# Designing a minibinder for a CopG-like ribbon-helix-helix protein

The starting design is a helical minibinder of 63 residues, modelled against a bacterial CopG-like ribbon-helix-helix domain-containing protein.

Target: MPKNVTLQLPEELYEHLKQAAAALQQPVETVLVQVVQAGLPPAVEDLPPEQRDDFEIMARLSDCELWKIAHSSLSKAKQRQLSSLLNKNQLGNLTESEHRKLESLRQEVSLITLRKAHAYALLKWRNQRIPTLDELCQE

Starting design: SSLFLRRIDLKEADREFIEKVIRVLNSPSLSPAQRREEIKQIYRGFRPFQEAQEEMFREEREQ

In silico complex, binder last:
């Protein structure tokens, strides 16, 4: 269901919006919605609902909290455990219990990876400087 | 033909995904709307990791 919102815009902003709408031959309201969508962090509507809820929670976090997520990683102990299980899996030697542990660790890595990516996206939309590829390689 | 599981160094898979996102976030040629859409597509691609994992386990059972 659409929601109605009433806004007061600074005159200069409204004039820029009208100029953009005229150039596009679209109603001002249509262009306003497009600009708002472009200014929001990405929505991931194709993801399972629990991941959407997590993204919504992250959108409310402070910059400091987002940076912690952006720098997070699987613990060193879990990284070693994962490497060991992957090696055993290549050899075909995993027990059923080890398969479940491997799956659990892979899912944990996947969640960490997605959360890191989204944290960087949120910080970018908050006008923070995002690391370069070279800076990421150092870590 | 089974899905070729690249030797999964999960650090490399993590790195590649993050690098794709960083590249889009820092691209000077993308508008904010283009950037948002590209990030959305990258998030959608995250599914192949899970599909590759499921295919690997399926192949092990069929042996």

Binder helix 2 lies along the target's T113 to K124 stretch and reaches L133 and L136. Helix 3 runs from the target's A38 and P42, past L114 and S110, to R106 and H99. Nothing here is measured in a lab: all structures and outcomes are computed predictions.

Each design is compared with the baseline, the best design so far, and its mutations are carried forward only if it improves on that baseline.

## D14P/L25K

Is D14P/L25K a predicted improvement over the baseline?

Result: No, it is a large step backward. In the baseline, binder D14 hydrogen-bonds to target T113, while L25 rests against target Y120, A121 and K124. The mutant cannot be placed reliably on the target. Proline may disrupt helix 2, and lysine may be repelled by K124, but the two effects cannot be separated.

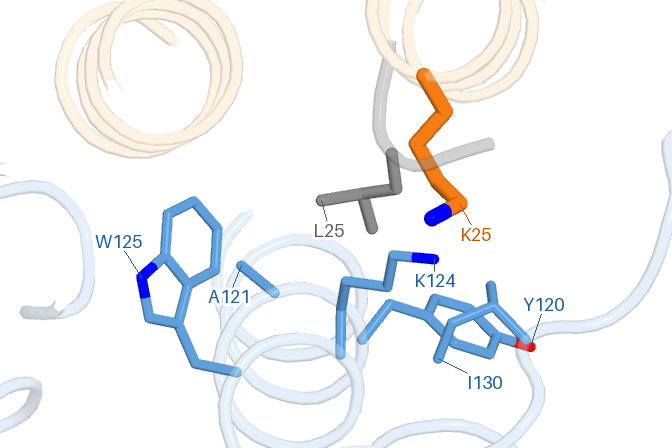
L25K overlaid on the baseline pose near target Y120, A121 and K124, with the old side chain gray, the new one orange and target residues blue. Only one of the repeated predictions is pictured each time, with dashes for its possible hydrogen bonds; the text goes by what most predictions agree on, which may be fewer bonds.

## I39L/F49Y

Would the binder be expected to bind better or worse after I39L/F49Y?

Result: Neither, it should be similar. Leucine at binder position 39 keeps the contact with target P42 and adds W125. Tyrosine at 49 only grazes target R106 and S110, where phenylalanine sat against S110. Both swaps are conservative and seem tolerated together.

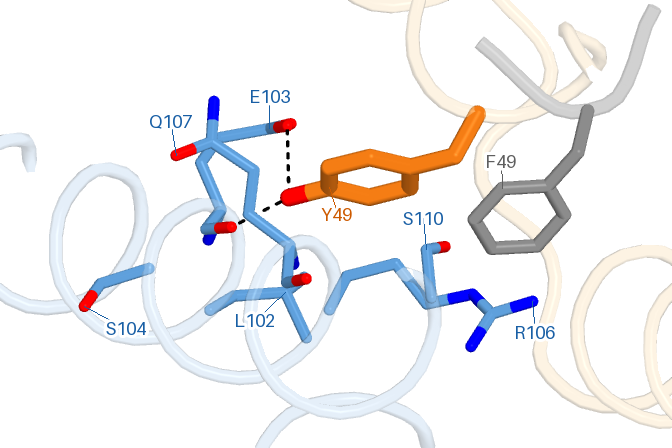
F49Y near target R106, Q107 and S110.

## Q53E

How does Q53E change the binder's modelled engagement with the target?

Result: It leaves engagement about unchanged. Binder Q53 leans on target R106. Glutamate could in principle pair with that arginine, but it finds no lasting partner. Binder Y43 meanwhile picks up target L47.

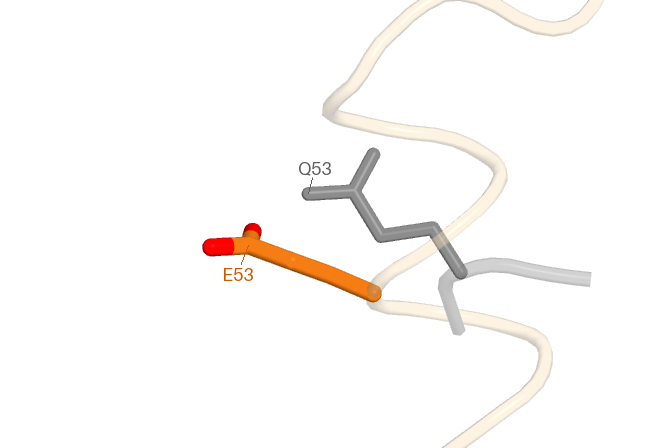
Q53E with the old binder overlaid on the new pose and no target residue near enough to draw.

## L25Y/Q53E

If L25Y/Q53E were built, would it be expected to beat the baseline?

Result: Probably not; it would fall far short. No dependable pose emerges. Since Q53E alone is neutral, suspicion falls on L25Y. Binder L25 fits against target Y120, A121 and K124, where a rigid aromatic ring may be too bulky.

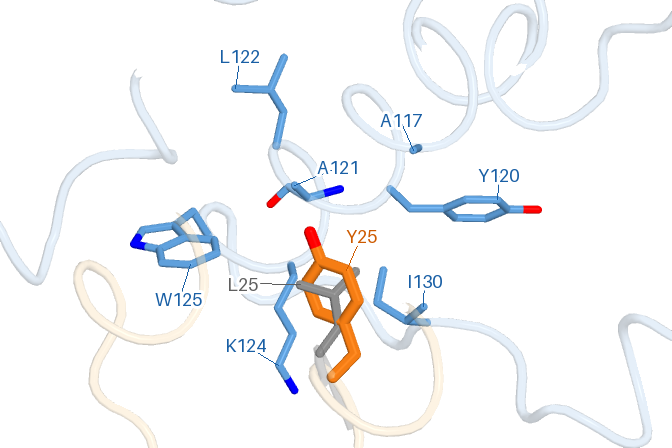
L25Y overlaid on the baseline pose among target Y120, A121, K124 and W125.

## A33Q

Is A33Q predicted to be favourable or unfavourable for binding?

Result: Neither; it looks neutral. Binder A33 only brushes target A38. The longer glutamine rests against A38 and hydrogen-bonds to the backbone of target Q34, while binder R36 gains a bond to the target's L40 backbone. These bonds at the rim may do little more than replace bonds to water.

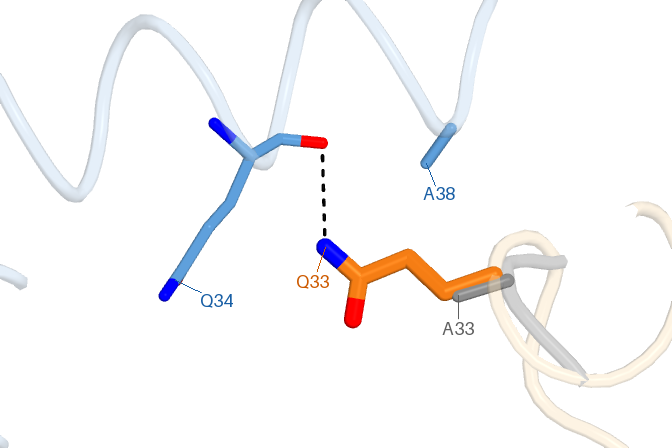
A33Q beside target Q34 and A38.

## I22V/E60A

Does I22V/E60A improve on the baseline's predicted binding?

Result: No, it is on par. Valine at binder position 22 keeps isoleucine's contacts with target Y120, L133 and L136 and adds I130, so this hydrophobic patch seems to accept either branched side chain. Alanine at 60 gives up only glutamate's faint contact with target N89 and H99.

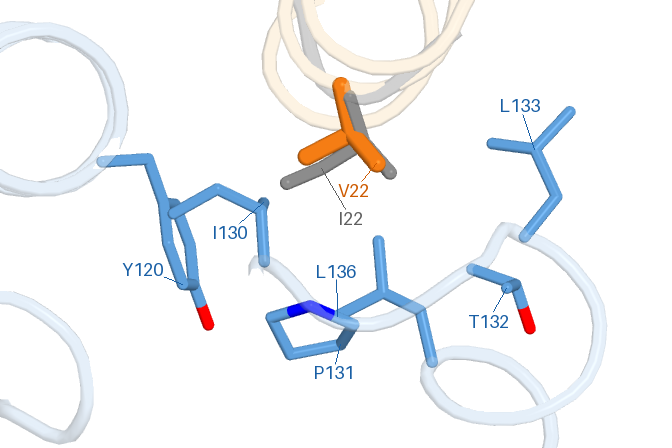
I22V among target Y120, I130, L133 and L136.

## F17Y/L25M

Is binding predicted to be better or worse after F17Y/L25M?

Result: Worse, apparently. Tyrosine at binder position 17 keeps phenylalanine's contacts with target T113, L114 and A117. Methionine at 25 retains target A121 and K124 but loses Y120 and the backbone hydrogen bond to K124. Binder R35 and R36 also leave target W125, although N26 gains a bond to K124. The cost could come from this rearrangement or from placing a hydroxyl in mostly nonpolar surroundings.

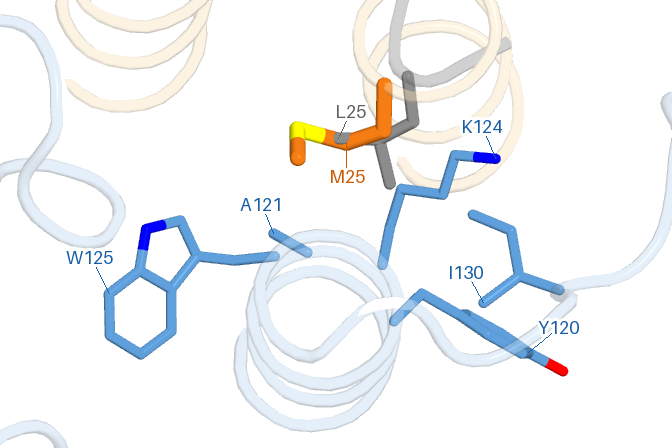
L25M near target Y120, A121 and K124.

## V21A/L25Y

What does V21A/L25Y do to predicted engagement with the target?

Result: It weakens engagement sharply. The model finds no convincing placement for the binder. In the baseline, binder V21 covers target A117, one helical turn from L25. Shrinking it does not rescue tyrosine at 25 and may sacrifice useful packing.

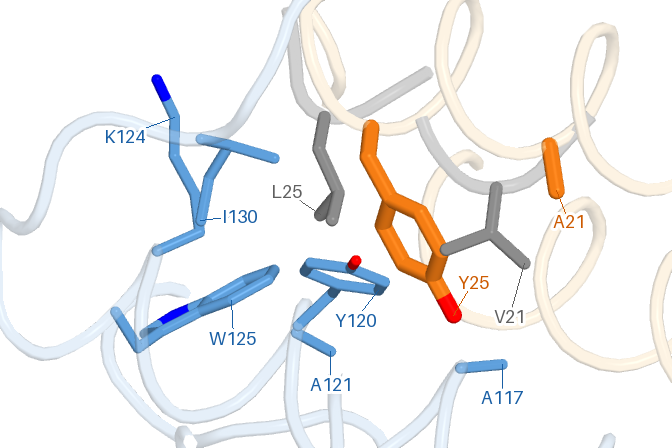
V21A/L25Y overlaid on the baseline pose near target A117, Y120, A121 and K124.

## F46L/R47N

Would F46L/R47N be expected to outdo the baseline at binding?

Result: Probably not; it would fall short. Binder F46 spans target S110 and L114, whereas leucine reaches only S110. Asparagine at 47 loses arginine's glancing contact with target D46. Reduced hydrophobic coverage is a plausible cause, though removing a positive charge near D46 may contribute.

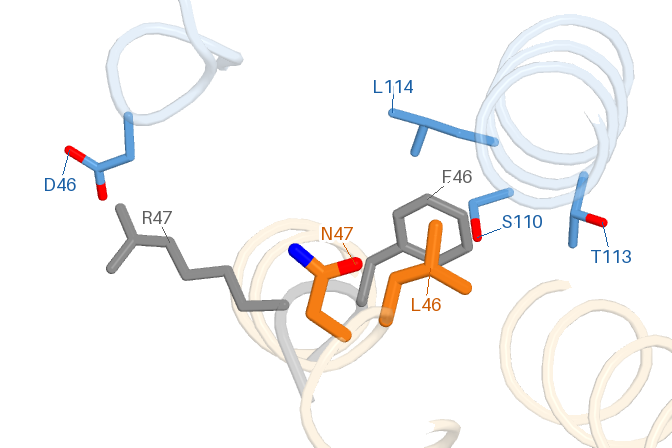
F46L/R47N near target D46, S110, T113 and L114.

## L10F/D14N

Does the prediction rate L10F/D14N as favourable or unfavourable?

Result: Favourable, and this design becomes the baseline. Binder L10 touches target L82, while phenylalanine lies against R106 and V109. Asparagine at 14 preserves the hydrogen bond to target T113 and adds contact with V109. Binder F57 also gains target L102 and R106, and R7 reaches Q90. A broader ring and an uncharged neighbour may suit the nonpolar surface around V109, but neither mutation can be credited alone.

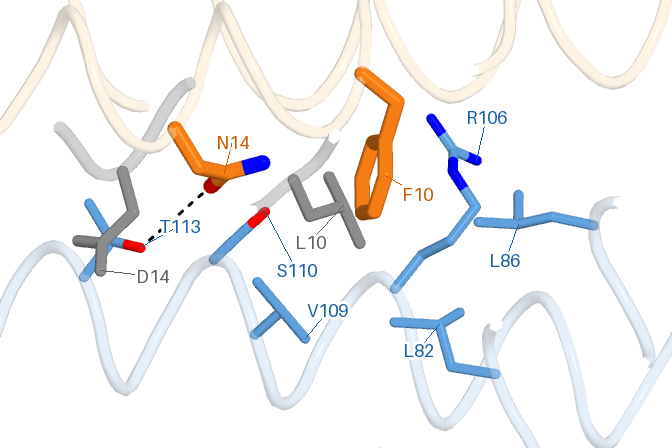
L10F/D14N near target L82, R106, V109 and T113, with the old binder overlaid on the new pose.

## E54I

Is E54I a predicted improvement over the new baseline?

Result: No, it is on par. Binder E54 sits close to target E103, another negative charge. Isoleucine removes that pairing but makes no lasting contact itself. Binder F46 and Q50 gain target T113 and S110 respectively, while N14 loses V109. Removing the charge is apparently not enough.

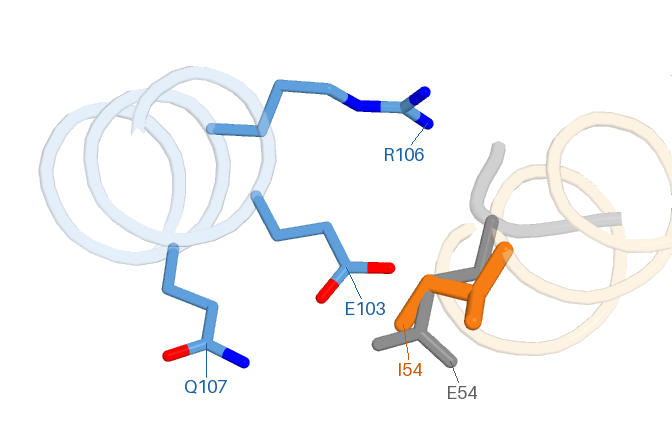
E54I near target E103, R106 and Q107.

## L3Y/L25E

Should the binder bind better or worse after L3Y/L25E, according to the model?

Result: Neither, it should be similar. Binder position 3, in helix 1, stays off the interface with either residue. Glutamate at 25 keeps target A121 and K124 but loses Y120 and the backbone hydrogen bond, while binder I18 picks up Y120. Methionine loses the same contacts in a design that fares worse, so those losses alone do not explain the outcomes. Negative charge near K124 may compensate here, although no salt bridge appears.

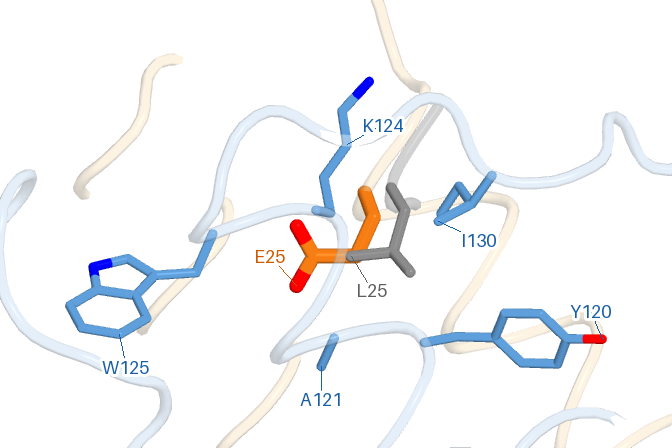
L25E near target Y120, A121 and K124.

## E54K

How does E54K affect modelled engagement with the target?

Result: It strengthens engagement, and the baseline now carries L10F/D14N/E54K. Where glutamate faces a like charge, the binder's lysine lies against target E103 and R106. Binder F57 gains a backbone hydrogen bond with target N89, while R7 loses Q90. Since isoleucine is neutral here, the gain probably reflects lysine's reach and its positive charge beside E103.

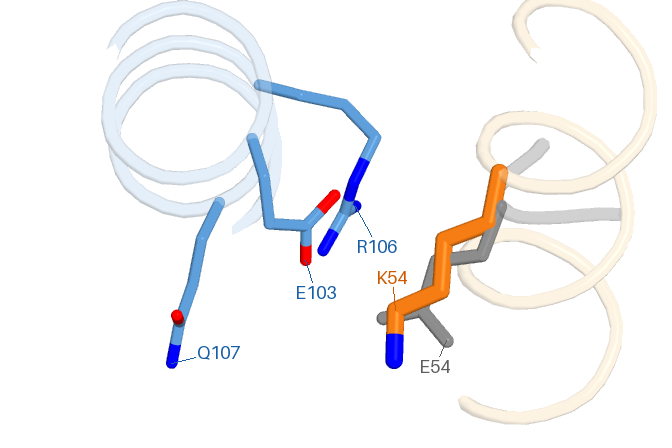
E54K near target E103, R106 and Q107.

## F46D

If F46D were built, would it be expected to beat the baseline?

Result: Probably not; it would fall far short. In this baseline, binder F46 nestles among target L47, S110, L111 and L114. Aspartate holds none of them, and the binder also loses the Q50 hydrogen bond to target S110 and the K54 contact with E103. A short, charged side chain seems poorly suited to this leucine-rich patch, which fits the decline with F46L/R47N.

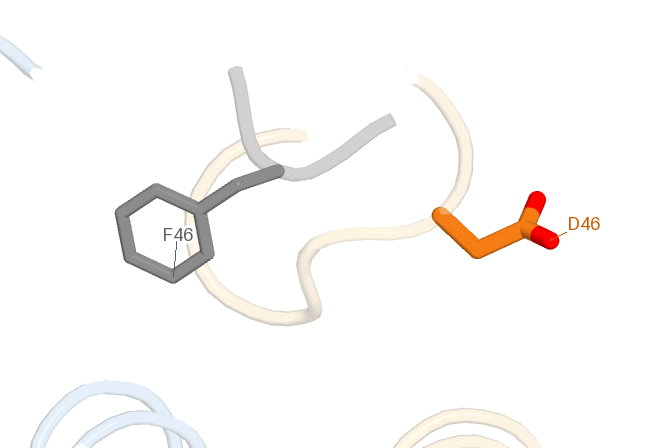
F46D with the old binder overlaid on the new pose and no target residue near enough to draw.

## K54Q/R61T

Is K54Q/R61T favourable or unfavourable for predicted binding?

Result: Unfavourable. Glutamine at binder position 54 drops lysine's contacts with target E103 and R106. Threonine at 61 loses arginine's hydrogen bonds to target N89 and H99, and binder F57 slips off target L86. This end of helix 3 probably needs long side chains to reach its partners, though each mutation's share is unknown.

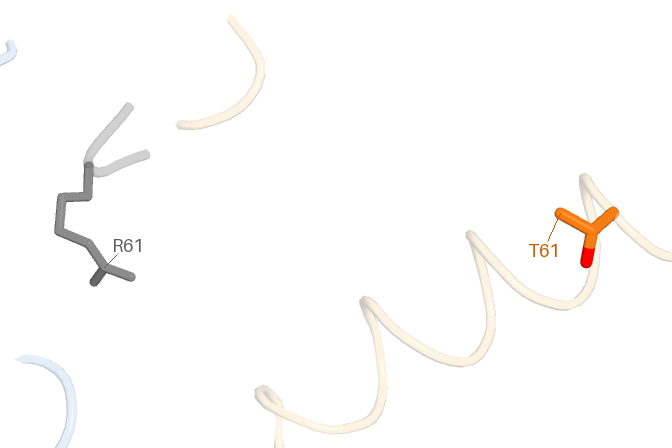
R61T with the old binder overlaid on the new pose and no target residue near enough to draw.

## Q53K

Does Q53K improve on the baseline in the model?

Result: No, it is a step backward. Binder Q53 touches target R106, but lysine settles on nothing. Binder F10, Y43 and F46 lose target L82, F55 and L111 respectively, though K11 gains L86. Glutamate also loses the R106 contact, without penalty on the earlier baseline, so repulsion between lysine and R106 is the likelier cause.

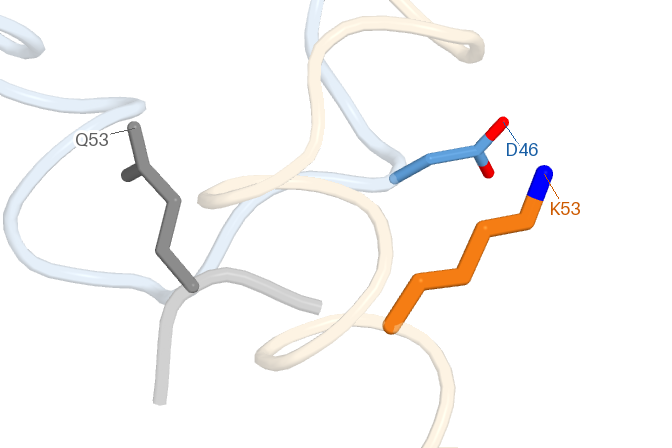
Q53K with target D46 drawn and the old binder overlaid on the new pose.

## N26H/Q50D

Would binding be expected to get better or worse after N26H/Q50D?

Result: Much worse, apparently. Histidine at binder position 26 keeps asparagine's hydrogen bond to the target's P131 backbone, adds one to the I130 backbone and rests along I130 to T132. Aspartate at 50 loses glutamine's bond to target S110, and binder N14 loses its bond to T113. These central losses may outweigh the gains at the loop, but neither mutation is tested alone.

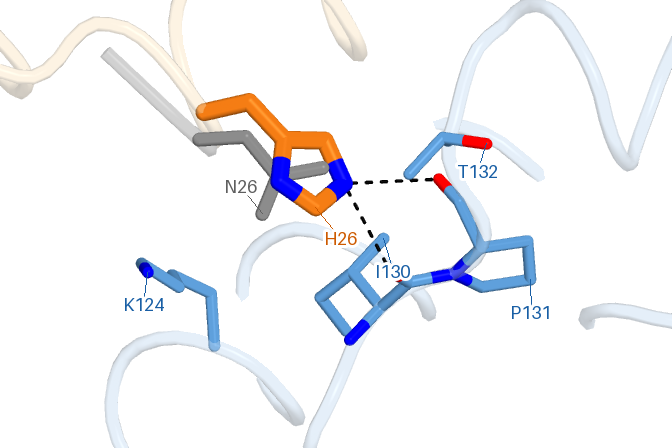
N26H near target K124, I130, P131 and T132.

## The final design

The best design carries L10F/D14N/E54K. It is predicted to bind far better than the starting design, with a confidently modelled interface.

Final design: SSLFLRRIDFKEANREFIEKVIRVLNSPSLSPAQRREEIKQIYRGFRPFQEAQKEMFREEREQ

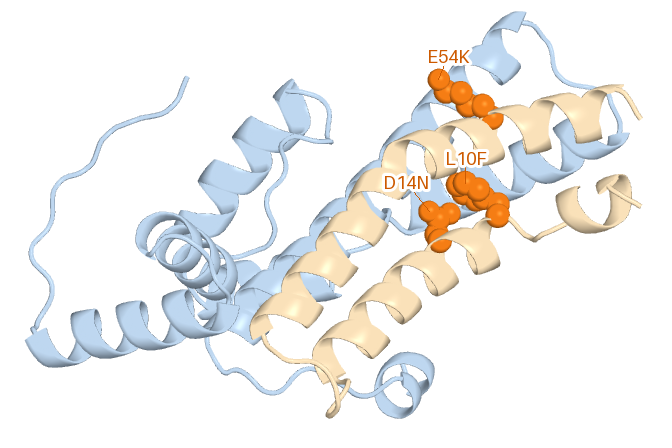
The final complex, with the target pale blue, the binder pale orange and side chains that differ from the start as orange spheres.

## What this target wants

The predictions favor a hydrophobic core shared by two binder helices. F46 covers the target's L47, L111 and L114 patch, while F17, I18, V21, I22 and L25 follow the target from T113 to L136. Binder Y43 adds a hydrogen bond to target H118. Position 46 appears to need a large nonpolar ring, whereas 22 accepts valine. Position 25 does well with leucine and tolerates glutamate.

Near target V109 and T113, the favored pair is phenylalanine at binder position 10 with asparagine at 14. On helix 3, the predictions favor lysine at 54 beside target E103, and suggest keeping Q50 for target S110 and R61 for N89 and H99.

They argue against aspartate at binder position 46, lysine at 53 and tyrosine at 25. Proline at 14, lysine at 25, and the pairs F17Y/L25M and N26H/Q50D are also best avoided, though the individual mutations are not isolated. Extra contacts at the rim, as at position 33, bring no predicted gain by themselves.